User: What surface does this minibinder cover on its target, an HTH LytTR-type domain-containing protein from Allomuricauda?

Target: MTANNNIIVIPEGNRRHFFKSNEIDWIQADKYYVNVYSKKGRTLLRITLKKLMEILPSNFIRTNRSTLVNVNSIRMITKNKVNSTITLNNDMEISISNNYCKDLEELLFV

Starting binder: QEVFPFEDAEDPEYAAAARFVLMIMFRFKDKAEEASEEEKERARRIAREFMRWVRRQMRRGRPLTEERVWRFLRRLRSQ

Predicted starting complex, target first:
Amino acid sequence: MTANNNIIVIPEGNRRHFFKSNEIDWIQADKYYVNVYSKKGRTLLRITLKKLMEILPSNFIRTNRSTLVNVNSIRMITKNKVNSTITLNNDMEISISNNYCKDLEELLFV
Amino acid sequence: QEVFPFEDAEDPEYAAAARFVLMIMFRFKDKAEEASEEEKERARRIAREFMRWVRRQMRRGRPLTEERVWRFLRRLRSQ
Repeated sequence: MTANNNIIVIPEGNRRHFFKSNEIDWIQADKYYVNVYSKKGRTLLRITLKKLMEILPSNFIRTNRSTLVNVNSIRMITKNKVNSTITLNNDMEISISNNYCKDLEELLFV
Repeated sequence: QEVFPFEDAEDPEYAAAARFVLMIMFRFKDKAEEASEEEKERARRIAREFMRWVRRQMRRGRPLTEERVWRFLRRLRSQ
């Protein structure tokens, strides 16, 4: 099925980067840059996380100060004694910070 | 340790509802301003009540349709 869904346009200076919404799996900020992990691979963009969160649709959730995850890319969530982890459809594992874990665990693991 | 599956879930409708609840719980509401502690607590309460309602529907064998989900959320948010 071809997803002719929402196109996400991310500005970087005078350039614009185009992604289909279902193509991005997760995003990680690193100082002045963000890494956009998609089916194209890793794209490094000079944009603030704050600006990017204004652009992205609601299916991107923040799992810590520097990490956004596409809920549609989540394969499973594992509750551990210390923290919970998200496993994506590409088998990447992302830790959820303790500040976010309690609410998530209460919802999913009653 | 416990696992909550989203892909290949035993009940795909429940898994879909859980993705939706994650969106509600984790989404930033105001781009320019940080949410107050009261707004965050209200959002957590709404998410908990929503998931409790979802579990009740499934235990009772009631259909969990998108229309019923949105109707319940609308009532809950109007409180």

Model: It covers a strand edge and the largely hydrophobic surface beside it. The binder's opening strand and following loop pair with the backbone of target Arg75, Ile77 and Lys79. Its first helix lies across target Ser58, Val71, Tyr100, Leu104 and Leu107, and its second reaches target Asp103 and Val110. All structures and binding effects here are computed predictions, not measurements.

User: What do the binder edits V3T, M23Q and M25F do?

Model: The ranking stays about level, so the start remains the working design. Binder Thr3 rests on target Met76 as valine did, and binder Gln23 adds hydrogen bonds to target Ser58 and the Asn59 backbone. However, binder positions 22 and 25 lose contact with target Leu104. Gains and losses may cancel.

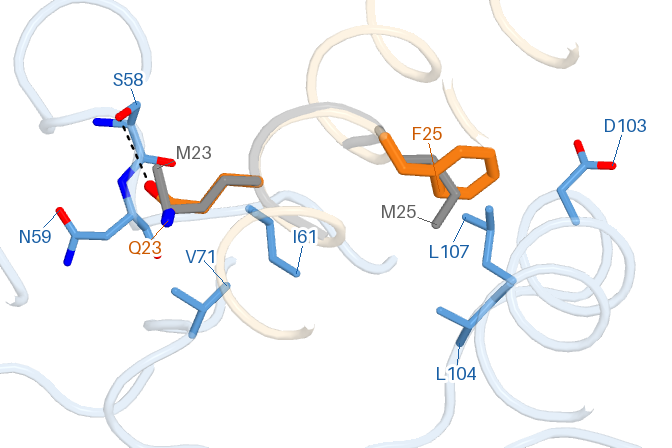
M23Q and M25F near target Ser58, Asn59, Asp103 and Leu107, with old side chains gray, new ones orange and target residues blue. The close-ups each come from a single predicted structure, whose polar contacts are dashed; only those that persist from model to model count as bonds in the text.

User: What about E2N, E7A and M51R?

Model: This step ranks worse. Binder positions 2 and 7 keep their backbone hydrogen bonds but lose target Phe109 and Asn89, respectively. In the binder's second helix, Arg51 trades methionine's contact with target Leu107 for salt bridges to target Asp103 and Glu106. Those may not repay the lost packing.

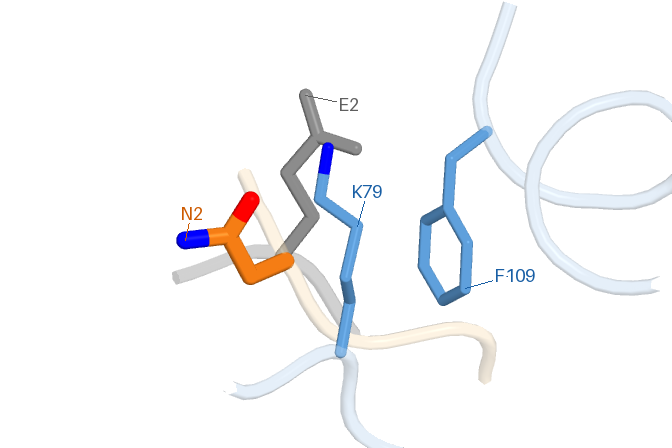
E2N beside target Lys79 and Phe109.

User: How do F6L and A47I fare?

Model: They are predicted to weaken binding. Binder Phe6, just past the strand, lies against target Ile74, Arg75, Met76 and Ile77. Leucine keeps the backbone bond but covers only the isoleucines, suggesting that the broad ring fits better. Binder position 47 only grazes the target before and after, though its effect cannot be separated.

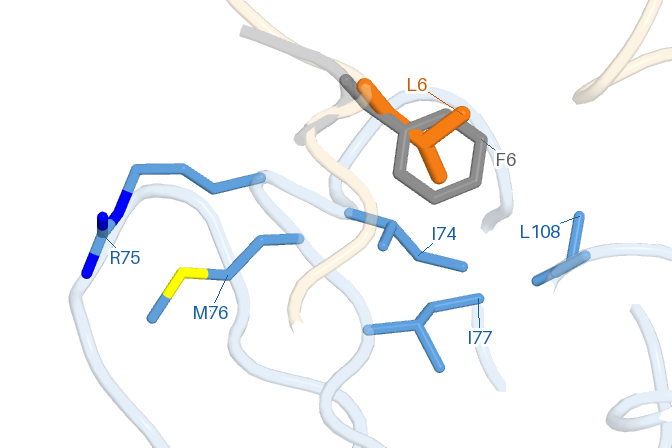
F6L with target Ile74, Arg75, Met76 and Ile77.

User: And P5D, F6L and E7A together?

Model: That combination ranks far worse. Binder Leu6 now packs against target Ile74 alone, and binder Ala7 loses target Asn89, while binder Asp5 makes as little contact as proline did. The backbone bonds to target Arg75 survive, so side-chain coverage seems to matter too. Removing proline may also loosen this segment.

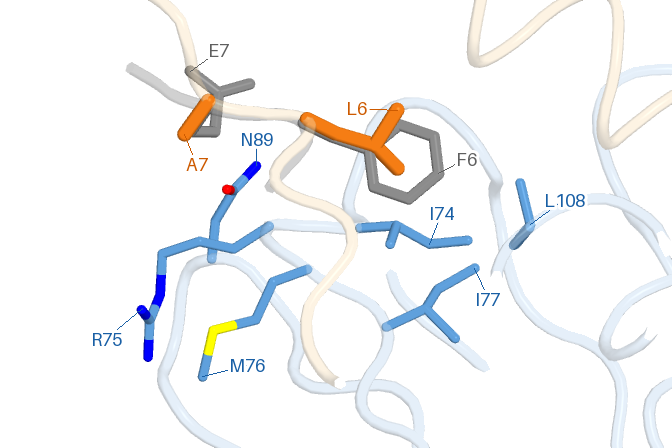
F6L and E7A near target Ile74, Arg75, Ile77 and Asn89.

User: What happens with L22Y, A47V and R55F?

Model: Binding is predicted to weaken greatly. Originally, binder Leu22 touches target Leu104, while binder Arg55 hydrogen-bonds to the backbone of target Leu107. Tyrosine may be too bulky, and phenylalanine cannot supply that bond. The variant has no reliable placement on the target, however, so its contacts cannot confirm either idea.

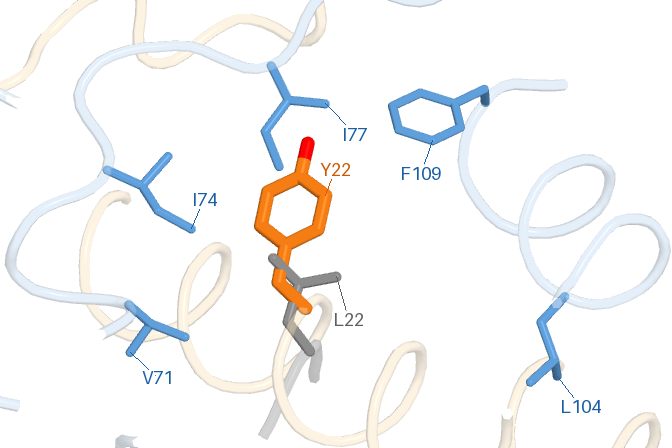
L22Y among target Val71, Ile77 and Leu104.

User: Suppose the edits are R19L, F28W and K31N?

Model: The result ranks far worse, and how it would sit on the target is uncertain. Binder Arg19, in the first helix, donates hydrogen bonds to the backbone of target Val71 and Ile74, which leucine's side chain cannot do. Binder loop positions 28 and 31 have no lasting target contacts beforehand, making the lost arginine the main suspect.

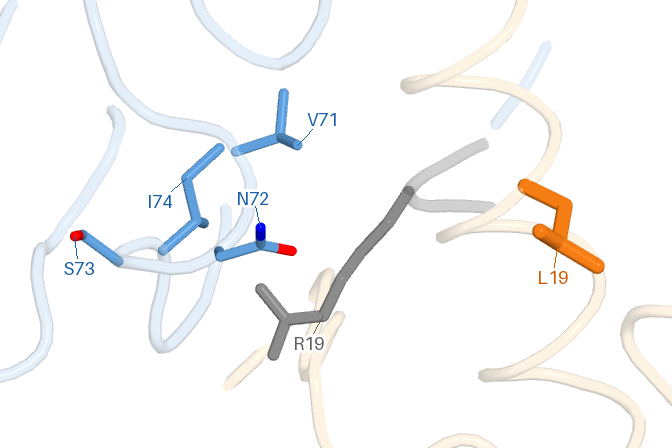
R19L, laid onto the earlier design's pose, near target Val71, Asn72 and Ile74.

User: What about R19M with L22M?

Model: This also ranks far worse, again without a trustworthy bound arrangement. Methionine has much of arginine's length but none of its side-chain hydrogen-bond donors. That fits a polar role for binder Arg19, although replacing binder Leu22, next to target Leu104, could contribute.

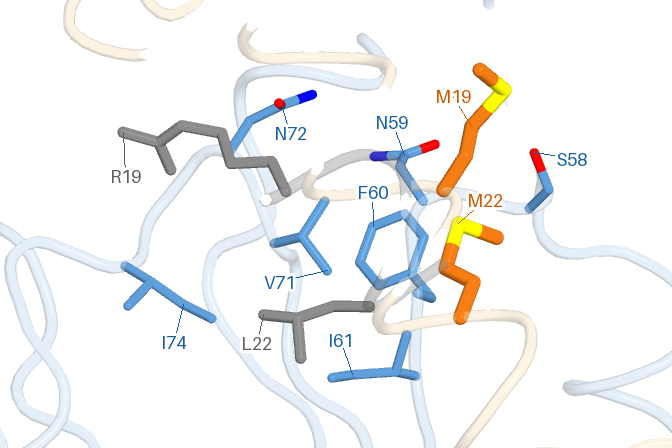
R19M and L22M, laid onto the earlier design's pose, near target Ile61, Val71 and Ile74.

User: How does a step with E2L and F6P go?

Model: It is predicted to weaken binding sharply, and the new contacts are too uncertain to read. Binder Glu2 and Phe6 flank the strand pairing, bonding to the backbone of target Lys79 and Arg75. Proline removes the aromatic ring and the backbone NH while constraining the chain, so it plausibly disrupts this region.

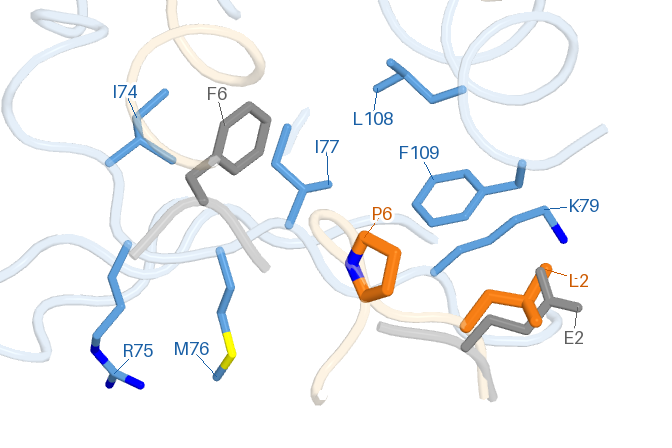
E2L and F6P along target Arg75, Ile77, Lys79 and Phe109.

User: What does R27H do alone?

Model: It leaves the ranking essentially unchanged, and the start is still the working design. Binder His27, at the end of the first helix, keeps arginine's contact with target Ser58 and adds a hydrogen bond to its backbone. An extra bond need not help, perhaps because it replaces one to water.

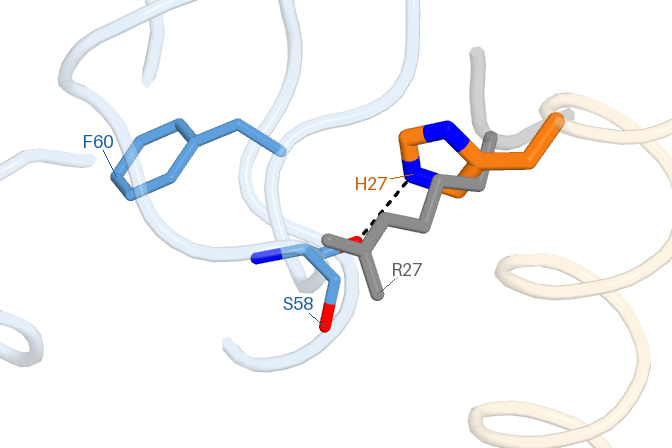
R27H beside target Ser58 and Phe60.

User: And M25F, K29V and V69M?

Model: This step ranks better and becomes the working design. Binder Phe25 keeps target Asp103 and Leu107 while exchanging Leu104 for Tyr100. Binder Val29 also meets that tyrosine, where lysine had no stable contact, and binder Leu22 gains target Ile77. Binder Met69, in the third helix, has no consistent target partner. Covering the tyrosine ring may be the benefit, but no edit is isolated.

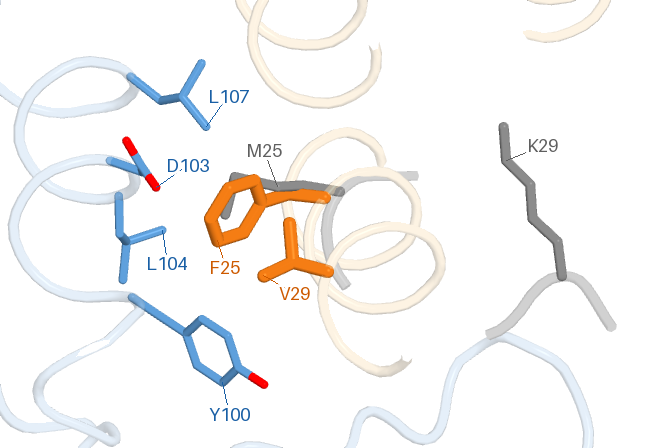
M25F and K29V near target Tyr100, Asp103, Leu104 and Leu107.

User: What follows from E2R and M58R?

Model: They are predicted to strengthen binding, and both carry forward. Binder Arg2 gives up glutamate's salt bridge to target Lys79, but keeps the strand pairing and adds a hydrogen bond to the backbone of target Phe109. Binder position 58 makes no regular target contact either way, though binder Arg48, in the same helix, gains a salt bridge to target Glu106. Either edit could be responsible.

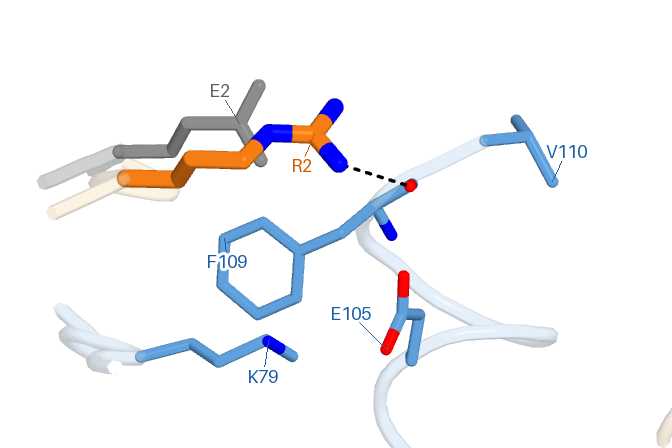
E2R with target Lys79, Glu105, Phe109 and Val110.

User: How about P5R?

Model: It ranks worse than the new working design. Binder Pro5 only brushes target Arg75 and Met76, whereas arginine packs against Met76, so the contacts do not explain the drop. Proline may help hold the strand's shape, or a positive charge may be unwelcome near target Arg75.

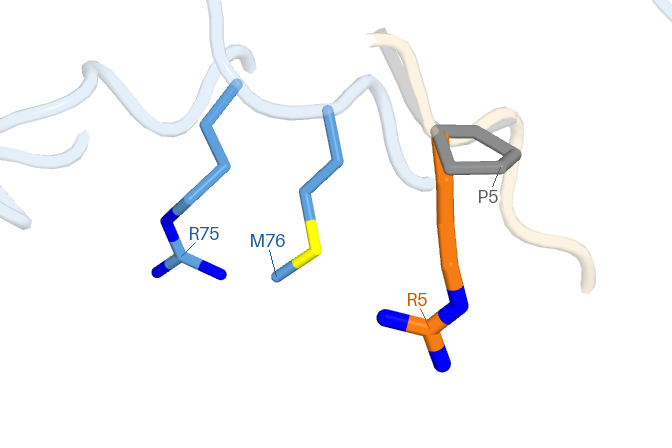
P5R beside target Arg75 and Met76.

User: What does F25L do?

Model: Leucine ranks better and joins the working design. Binder Leu25 keeps target Tyr100 and reaches Leu104, leaving Asp103 and Leu107. Nearby, binder Val21 gains target Leu108 and binder Leu22 gains target Val71. The smaller side chain may let the helix settle more snugly, even though binder Val29 loses target Tyr100 and binder Arg19 loses its bond to target Ile74.

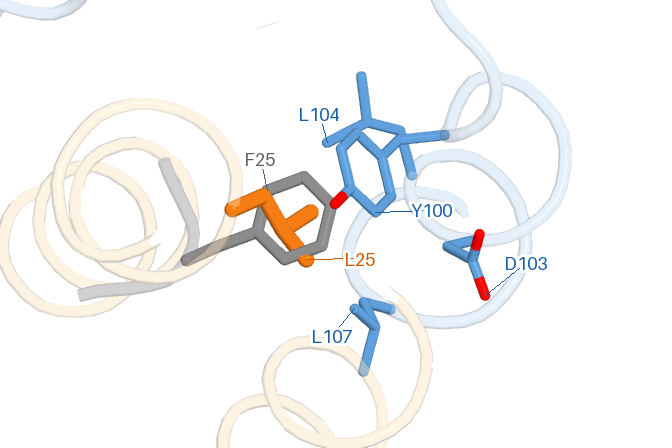
F25L among target Tyr100, Asp103, Leu104 and Leu107.

User: And M23Q by itself?

Model: That edit is predicted to weaken binding. Binder Met23 lies against target Met1, Ser58 and Asn59. Glutamine hydrogen-bonds to target Ser58 and touches Val71, but loses Met1. The contacts just gained by binder Val21 and Leu22 also disappear. In this design, the polar bond seems not to compensate for the hydrophobic packing lost.

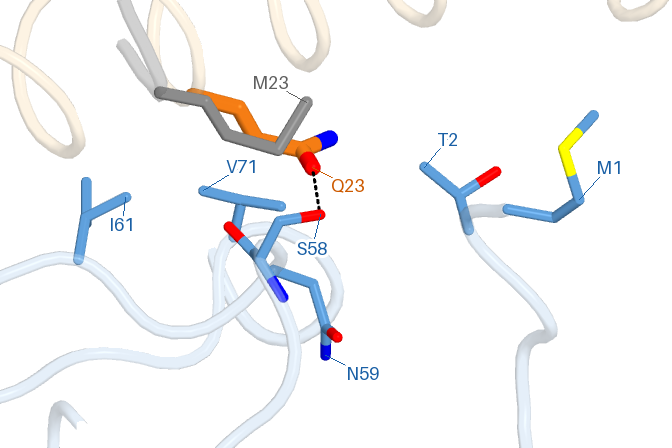
M23Q near target Met1, Ser58, Asn59 and Val71.

User: What about Q1H with L25F?

Model: The pair ranks worse. At the binder's tip, His1 keeps target Thr78 and adds Asn80. Binder Phe25 regains target Asp103 and Leu107, yet binder Val21 and Leu22 lose target Leu108 and Val71, respectively. This agrees with the isolated F25L result: the larger ring touches more, possibly at its neighbors' expense.

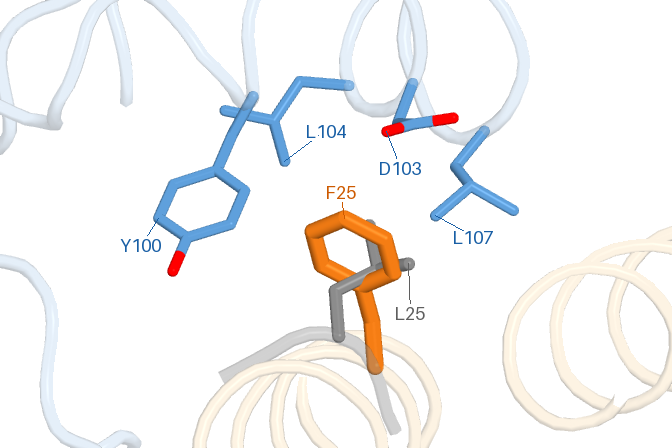
L25F with target Tyr100, Asp103, Leu104 and Leu107.

User: How do R2H, V3T and M23Q compare?

Model: Weaker binding is predicted. Binder His2 keeps the strand pairing but lacks arginine's bond to the backbone of target Phe109, while binder Thr3 stays on target Met76. Binder Gln23 bonds to target Ser58 and this time retains Met1, but binder Val21 again loses target Leu108, and binder Phe26 loses its backbone bond to target Arg62. The cost may be shared among the edits.

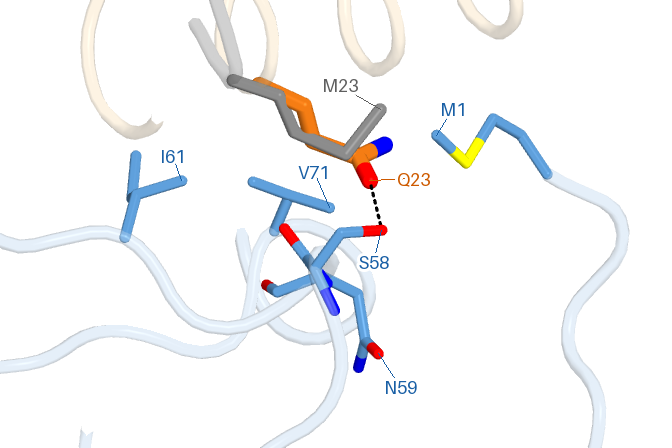
M23Q beside target Met1, Ser58, Asn59 and Ile61.

User: And L22I with M23Q?

Model: This step ranks worse, leaving the working design unchanged. Binder Ile22 touches target Leu104 instead of Val71 and Ile77, and binder Gln23 gains its bond to target Ser58 while losing Met1. Isoleucine branches closer to the backbone and may fit less well, but M23Q already ranks worse alone, so L22I's share is unclear.

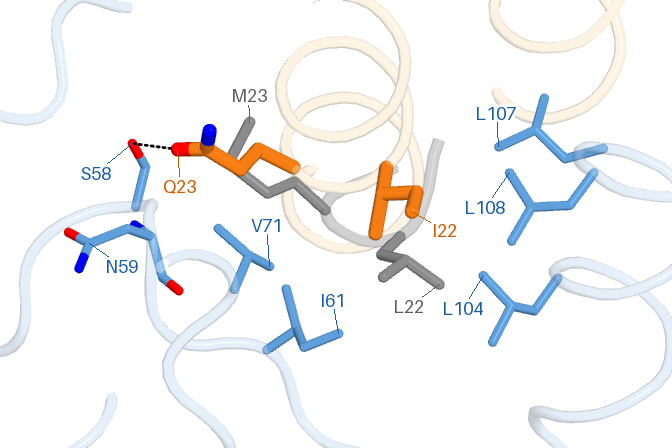
L22I and M23Q near target Ser58, Asn59, Val71 and Leu104.

User: Which design comes out best overall?

Model: The one carrying E2R, M25L, K29V, M58R and V69M. It ranks far better than the start, and its interface is predicted with confidence.

Final binder: QRVFPFEDAEDPEYAAAARFVLMILFRFVDKAEEASEEEKERARRIAREFMRWVRRQRRRGRPLTEERMWRFLRRLRSQ

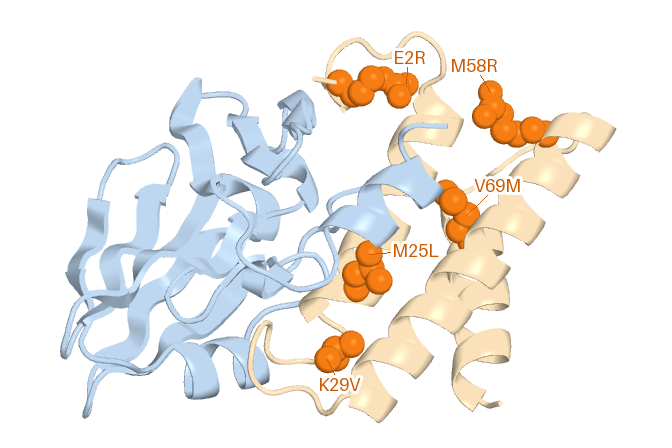
The whole final complex, with the target pale blue, the binder pale orange and side chains that differ from the start as orange spheres.

User: So what does this target want from a binder?

Model: The predictions favor a paired strand beside a closely fitting hydrophobic helix. The binder's backbone bonds to target Arg75, Ile77 and Lys79, supported by aromatic side chains at binder positions 4 and 6. The favored strand also has Pro5, and Arg2 reaching the backbone of target Phe109.

On the first helix, the predictions favor a hydrogen-bond donor, binder Arg19, facing the backbone of target Val71, followed by medium-sized hydrophobic residues at binder Leu22, Met23 and Leu25. Single edits support methionine over glutamine at 23 and leucine over phenylalanine at 25. Binder Phe26 lies among target Ile61, Ile96, Tyr100 and Leu104, binder Val21 and Met51 cover target Leu107, and binder Arg44 pairs with target Asp103. Binder positions 4, 21, 26 and 44 are never edited, so their roles rest on modeled contacts alone.

The predictions disfavor leucine or proline at binder position 6, nonpolar replacements for binder Arg19, and trading hydrophobic packing for added polar contacts, although much of that evidence comes from combined edits. The fit of the whole helix appears to matter more than how much any one side chain touches.